# Fitting a nanobody to an F420-dependent oxidoreductase

How can one binder cover a greasy helix while also satisfying the charged and hydrogen-bonding groups beside it? That is the problem posed by this site on a PPOX class F420-dependent oxidoreductase from Actinomycetota. All structures and binding outcomes here are computed, and none comes from an experiment.

Target sequence: MGITNIASEKYLSFTTYRKDGTPKSTPVWIADLQDGTIGFTSASSSWKVKRLANNSSVLLQPSDARGKVKEGTEPVSATAVASTEDFSRVGGAVQKKYGMQFKAIMVFGKLMKLLGRGSGTDTAIIVTPL

Starting nanobody: EVQLAESGGGLVEPGGSLRLSCAASGRTDHTYIMGWGRQAPGKQRELVATIILDAIVMYVDSVKGRFTISRDNAKNTVYLQMNSLKPEDTAVYYCNAYEFDEDGDVLESWGQGTQVTVSS

Predicted starting complex, target first:
Amino acid sequence: MGITNIASEKYLSFTTYRKDGTPKSTPVWIADLQDGTIGFTSASSSWKVKRLANNSSVLLQPSDARGKVKEGTEPVSATAVASTEDFSRVGGAVQKKYGMQFKAIMVFGKLMKLLGRGSGTDTAIIVTPL
Amino acid sequence: EVQLAESGGGLVEPGGSLRLSCAASGRTDHTYIMGWGRQAPGKQRELVATIILDAIVMYVDSVKGRFTISRDNAKNTVYLQMNSLKPEDTAVYYCNAYEFDEDGDVLESWGQGTQVTVSS
């Protein structure tokens, strides 16, 4: 299964690992970055970003919008890195793909930031399949 | 997980009005963003309206001025008032809601849909 197949999915289950090896999975809104990688946006304060600092190995698998993996698919091994420098570029790619859905999430995040409830989305996660 | 049930669809003539309702149940205390999407025959589902924290609303250009989204938190219900309906508004209309996990990642829920048909 090549990057082109998984990059066309609307949602992927994205798995990172705690220090003790415990997997943590969540659906992510991905965009093809057109260079052999895919990306999505996240909060730099999130647990998934902290886990990536410890262990950059991740799994991707096609899923629905709530992270239930699609039957008949298998996980793809990859490495991932957080990059605040790429936030605008990756965020733009995600917004093109998801449209008003993504805009609504960003507006909500800005509103929560104004209310003192979190920092909002401020980093890209760049994922490179093995 | 939040559960969503739509009602209020039907057959209406061009220029007419319908009001859709979406009753939310289950885990409803964190449904800060809710909305309506629609899927016309042979097309992909598209969002048409979104409401954030009872205050901020967004619409696609094709429905601005004709559709109004609102919500009643006491009833856990979101409404879509559709006025000046056109044949191109014919679609199955779905309610949606967004939930957030510990990391702030988005979990999306959709209802079963209600048919709206605009025809002479």

Residues are numbered sequentially along each chain, not by an antibody scheme. Each step makes substitutions in the current lead, the best nanobody so far, and is compared with it.

## CDR2 and the target helix

Step 1. What does I56V do in CDR2?

Prediction: Binding is expected to stay about the same, and the starting design remains the current lead. Binder Ile56 rests against target Val107, whereas the shorter valine only grazes Val107 and Leu111. That contact seems to contribute little.

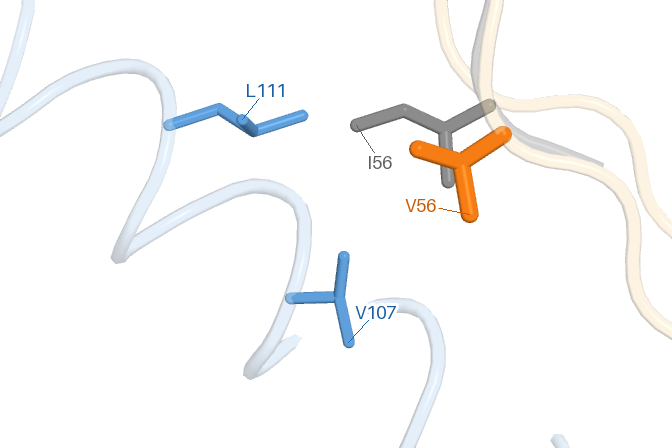
I56V beside target Val107 and Leu111, with the old side chain gray, the new one orange and target residues blue. Throughout, dashed lines are the polar contacts of just the one model drawn; some don't hold up in repeat predictions, and the text doesn't count them.

Step 2. What about L53I in the same loop?

Prediction: Modelled binding hardly changes, so leucine stays. It skims target Phe108, Leu111 and Met112, while isoleucine settles against Leu111 and binder Ile33 reaches target Ala104. The added contacts bring no evident benefit.

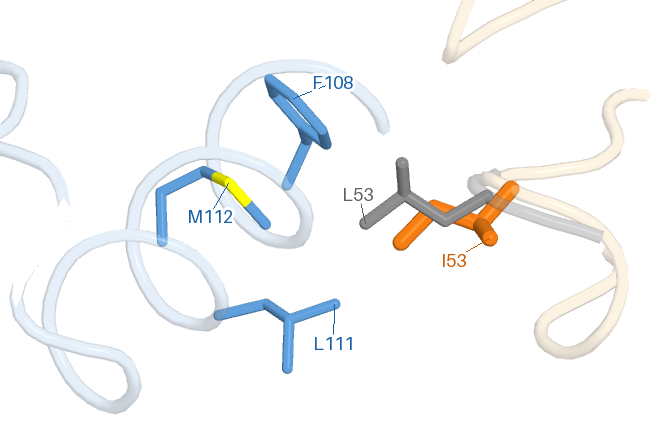
L53I near target Phe108, Leu111 and Met112.

## The helix and its polar surroundings

Step 3. How does I33V/D103K/E108K, spanning CDR1 and CDR3, fare?

Prediction: The set is predicted to weaken binding greatly and is dropped. In the current lead, Ile33 touches target Ile105 and Phe108, Asp103 forms salt bridges with target Lys48 and Arg51, and Glu108 hydrogen-bonds to target Tyr11 and Gln101. The variant cannot be placed reliably. Repulsion between the new lysines and the target's basic residues is plausible, but no substitution is tested alone.

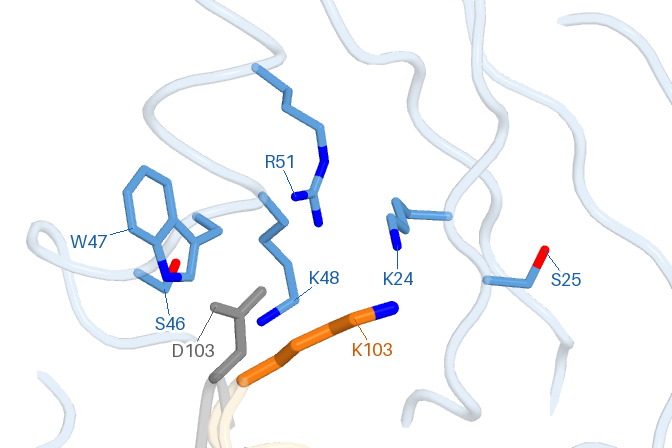
D103K, overlaid on the earlier design's pose, with target Lys24, Ser25, Ser46, Trp47, Lys48 and Arg51.

Step 4. What follows from M58F/G104N/L107Y in CDR2 and CDR3?

Prediction: Together they are predicted to strengthen binding, and the variant becomes the current lead. Binder Phe58 keeps methionine's contacts with target Met100, Lys103, Ala104 and Val107, and Tyr107 keeps leucine's with target Pro27 and Arg66. Binder position 104 has no stable partner before or after. The rings may cover these surfaces more fully, outweighing the loss of binder Asp103's links to target Lys48 and binder Asp101's hydrogen bond to target Thr26.

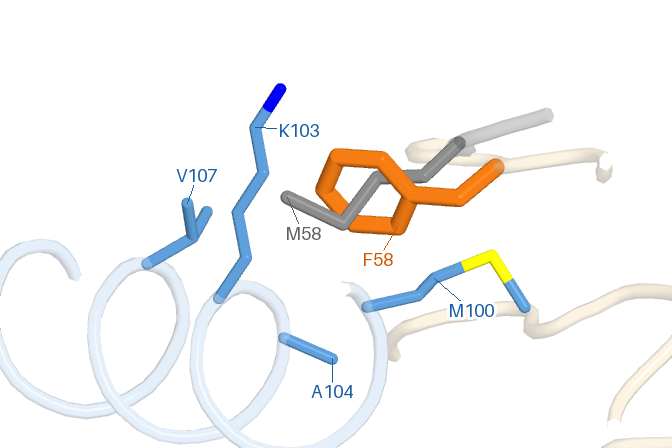
M58F with target Met100, Lys103, Ala104 and Val107.

Step 5. What happens with Y32F/Y98K/D103N in CDR1 and CDR3?

Prediction: Computed binding weakens sharply, and the current lead stands. Binder Phe32 still meets target Phe108. Lys98 lies against target Trp29, Gln101 and Ile105 without tyrosine's hydrogen bond to Gln101, and Asn103 loses aspartate's bond to the target Trp47 backbone. Placing a charge among hydrophobic groups may be costly, though the effects cannot be separated.

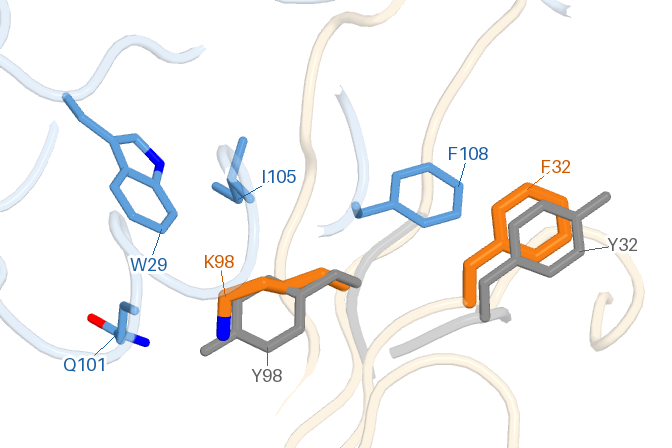
Y98K and Y32F with target Trp29, Gln101, Ile105 and Phe108.

Step 6. How does CDR3 respond to D105Y?

Prediction: This substitution is predicted to weaken binding greatly and is discarded. Binder Asp105 touches target Thr26 and forms a salt bridge with target Lys48. Tyrosine contacts both but loses the bridge, suggesting that the lysine prefers a compact polar partner to a bulky ring.

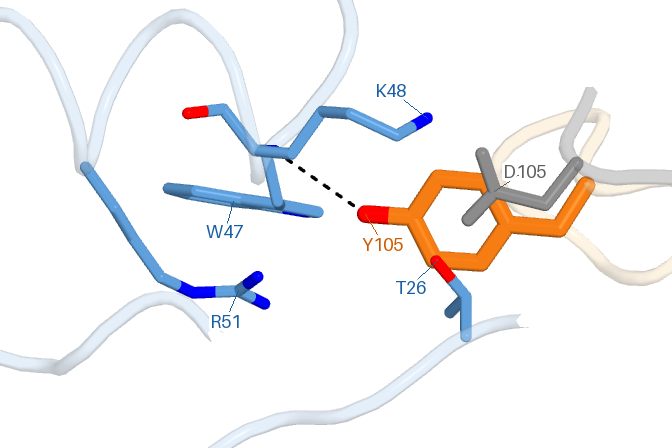
D105Y among target Thr26, Trp47, Lys48 and Arg51.

Step 7. What does Y32L/Y59F/D103P, with a substitution in each CDR, do?

Prediction: Binding is expected to weaken, so none is kept. Binder Leu32 retains the contact with target Phe108, and position 59 still only brushes target Met100. Binder Pro103 stays against target Ser46 and Trp47 but lacks aspartate's hydrogen bond to the backbone there, which may contribute to the decline.

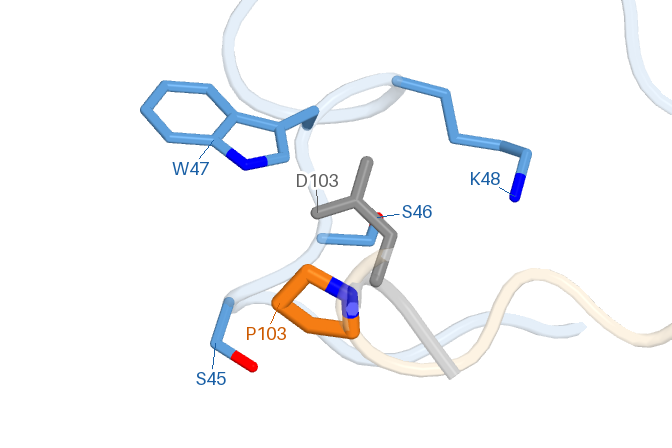
D103P beside target Ser45, Ser46, Trp47 and Lys48.

Step 8. And I33V/F100H/Y107A in CDR1 and CDR3?

Prediction: Modelled binding is roughly level, and the current lead is retained. Binder Val33 keeps target Phe108 but releases Ala104 and Ile105, while Ala107 gives up target Pro27 and Arg66. Binder His100 trades target Ile105 for Met112 and a hydrogen bond to the Arg117 backbone. The nanobody shifts position, so new contacts may offset the lost ones.

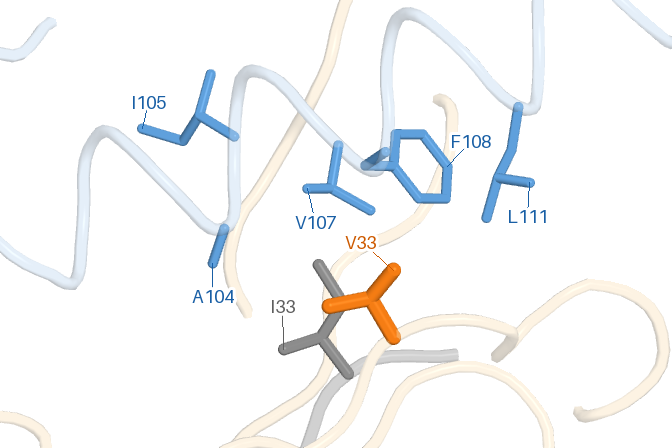
I33V with target Ala104, Ile105, Val107, Phe108 and Leu111.

## CDR3 around target Trp29, Trp47 and Lys48

Step 9. What is the effect of Y98L?

Prediction: Leucine is predicted to strengthen binding and joins the current lead. It preserves packing against target Trp29 and Ile105. Tyrosine's hydrogen bond to target Gln101 disappears, but binder Asn96 supplies one instead, and binder Leu53 reaches target Phe108. A smaller nonpolar side chain may let the surrounding residues seat better.

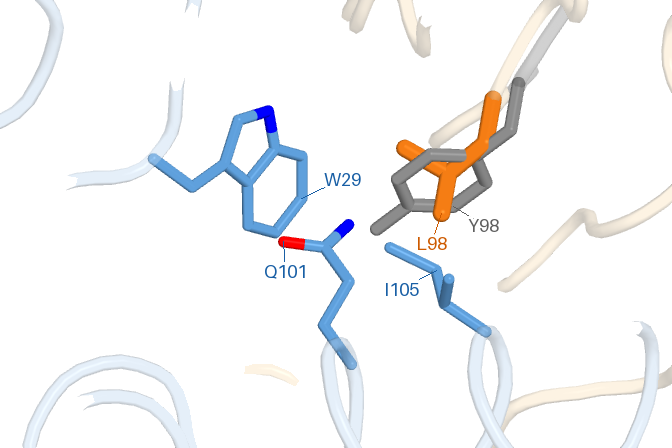
Y98L with target Trp29, Gln101 and Ile105.

Step 10. How does D103M compare?

Prediction: Weaker binding is predicted, so aspartate stays. Methionine still touches target Ser46 and Trp47 but loses the hydrogen bond to the Trp47 backbone, and binder Val106 parts from target Trp29. Tested alone, this substitution suggests that packing cannot replace aspartate's polar interaction.

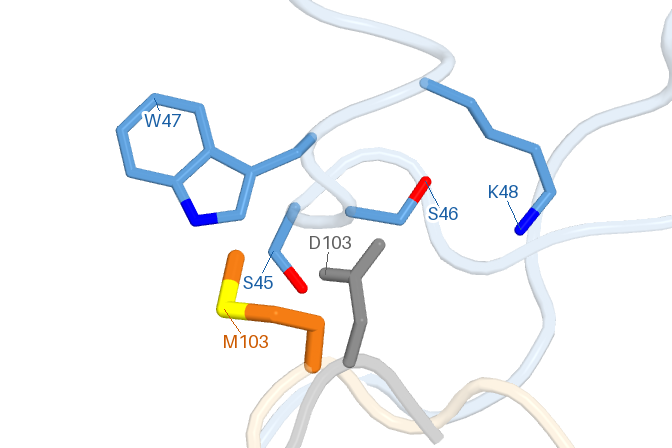
D103M beside target Ser45, Ser46, Trp47 and Lys48.

Step 11. What comes of I56V/E102D/D105N in CDR2 and CDR3?

Prediction: The trio is predicted to strengthen binding and is carried forward. Binder Asn105 keeps target Thr26 and replaces the salt bridge to target Lys48 with a hydrogen bond, so a negative charge seems unnecessary here. Binder Val56 loosens its contact with target Val107, as in step 1, and position 102 has no lasting contact either way. The contacts do not reveal the source of the gain.

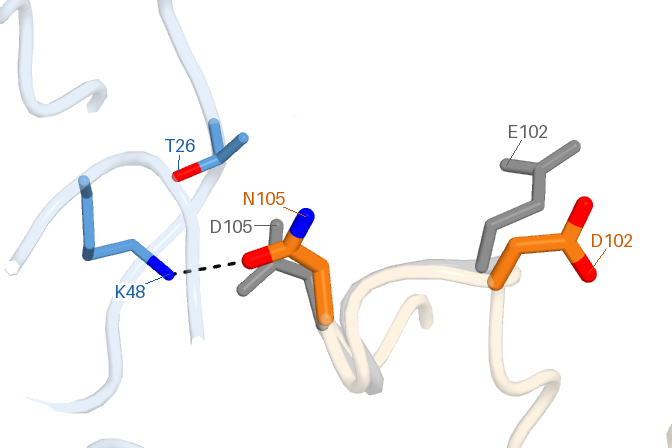
D105N and E102D with target Thr26 and Lys48.

## The target's helix face and Arg66 loop

Step 12. Where does Y32V/I52V/V56M, in CDR1 and CDR2, leave binding?

Prediction: It is expected to weaken, and the set is left behind. Binder Val32 still meets target Phe108. Val52 keeps target Ala104 and Phe108 but loses Val107, which binder Met56 now touches. The smaller side chains at 32 and 52 may cover the helix less well.

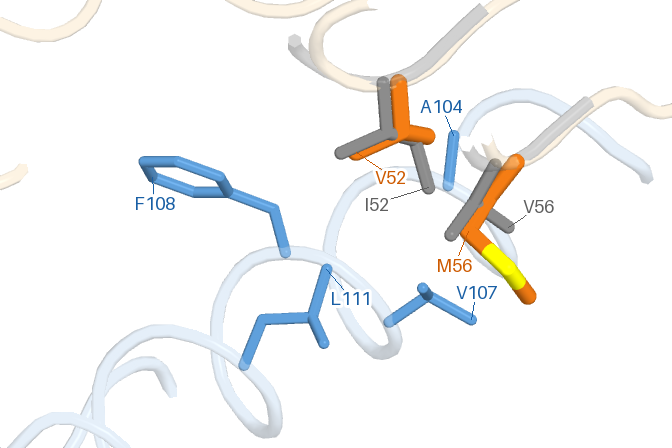
I52V and V56M with target Ala104, Val107, Phe108 and Leu111.

Step 13. What about I33F/N96E/N104H in CDR1 and CDR3?

Prediction: A large loss of binding is computed, and the current lead holds. Binder Phe33 keeps target Ala104 but loses Ile105 and Phe108. Like the asparagines they replace, Glu96 hydrogen-bonds to target Gln101 and His104 touches target Ala43. A poorly fitting ring or the added charge could be responsible.

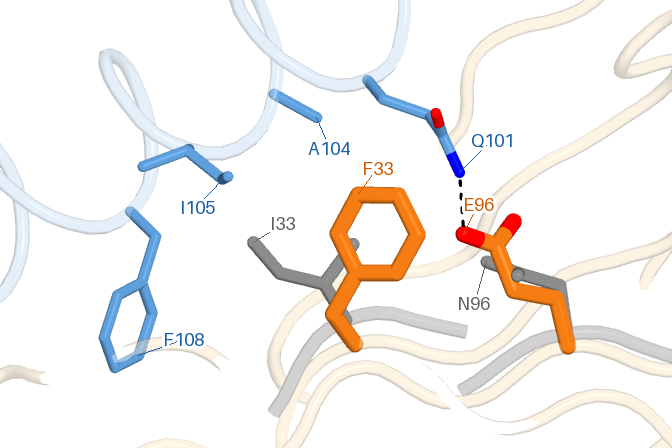
I33F and N96E with target Gln101, Ala104, Ile105 and Phe108.

Step 14. What does Y107F do in CDR3?

Prediction: Expected binding is essentially unchanged, and tyrosine stays. Either ring lies against target Pro27 and Arg66, so the hydroxyl appears dispensable.

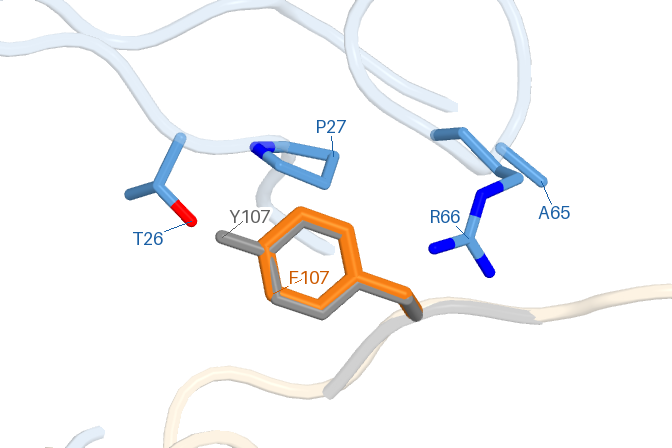
Y107F near target Thr26, Pro27, Ala65 and Arg66.

Step 15. How does I52F in CDR2 fare?

Prediction: Phenylalanine is predicted to weaken binding severely and is not adopted. It keeps target Val107 and Phe108 but exchanges Ala104 for Leu111. Binder Ile33 also loses target Phe108, and binder Leu47 and Thr50 lose target Met100. The ring may be too bulky, prying its neighbours off the helix.

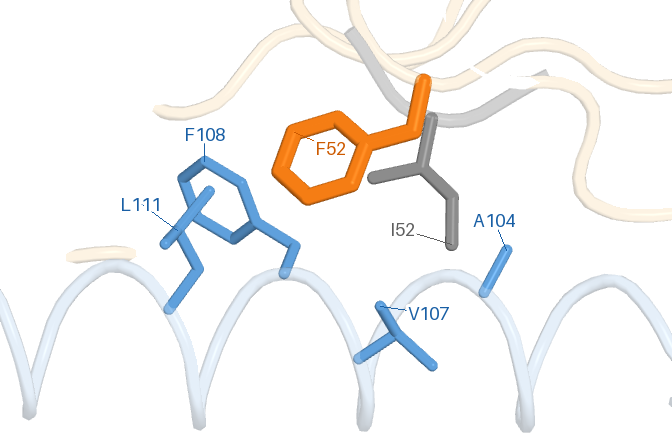
I52F with target Ala104, Val107, Phe108 and Leu111.

Step 16. What follows from L98F in CDR3?

Prediction: Modelled binding weakens, so leucine remains. Phenylalanine keeps target Trp29 and Ile105 and touches Gln101, but binder Asn96 loses its bond to that glutamine and binder Leu53 leaves target Phe108. This reverses gains from step 9, supporting the inference that a ring here disturbs the surrounding fit.

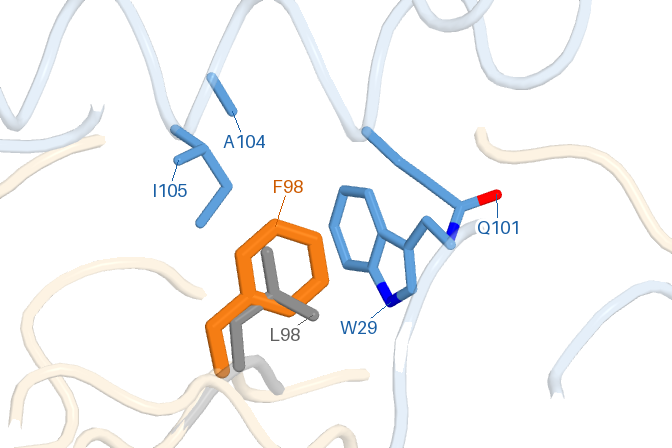
L98F with target Trp29, Gln101, Ala104 and Ile105.

Step 17. What happens with I52M/Y59D/Y107M in CDR2 and CDR3?

Prediction: The combination is predicted to weaken binding greatly and is set aside. Binder Met52 loses target Ala104, and binder Ile33 again loses target Phe108. Asp59 remains at the fringe of target Met100, and Met107 keeps target Pro27 and Arg66. The resemblance to step 15 points toward position 52 without isolating it.

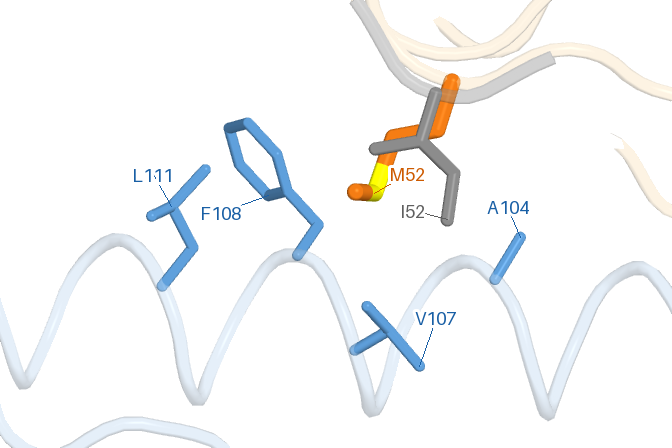
I52M with target Ala104, Val107, Phe108 and Leu111.

## The whole interface

The best design emerges from step 11. It carries I56V/M58F/Y98L/E102D/G104N/D105N/L107Y and is predicted to bind far more strongly than the starting nanobody.

Final sequence: EVQLAESGGGLVEPGGSLRLSCAASGRTDHTYIMGWGRQAPGKQRELVATIILDAVVFYVDSVKGRFTISRDNAKNTVYLQMNSLKPEDTAVYYCNALEFDDDNNVYESWGQGTQVTVSS

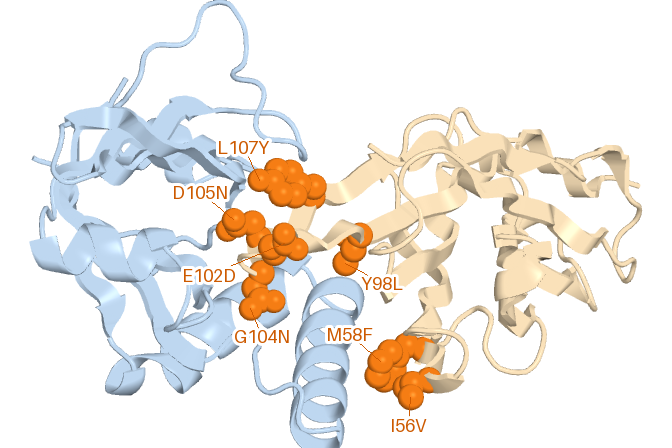
The final complex, with the target pale blue, the binder pale orange and side chains that differ from the start as orange spheres.

Along the target helix from Met100 to Phe108, the predictions favor hydrophobic side chains of matching shape: isoleucine at binder position 52, accompanied by Ile33 and Phe58, although the evidence for those two comes from combined substitutions. Against target Trp29 and Ile105, they favor leucine at binder position 98 over tyrosine or phenylalanine.

At the polar edge, they favor binder Asp103 bonded to the target Trp47 backbone, and a compact polar residue such as Asn105 facing target Lys48. Either tyrosine or phenylalanine at binder position 107 suits target Pro27 and Arg66.

The predictions argue against aromatic rings at binder positions 52, 98 and 105, against replacing Asp103, and, less certainly, against introducing lysines where CDR3 meets the target.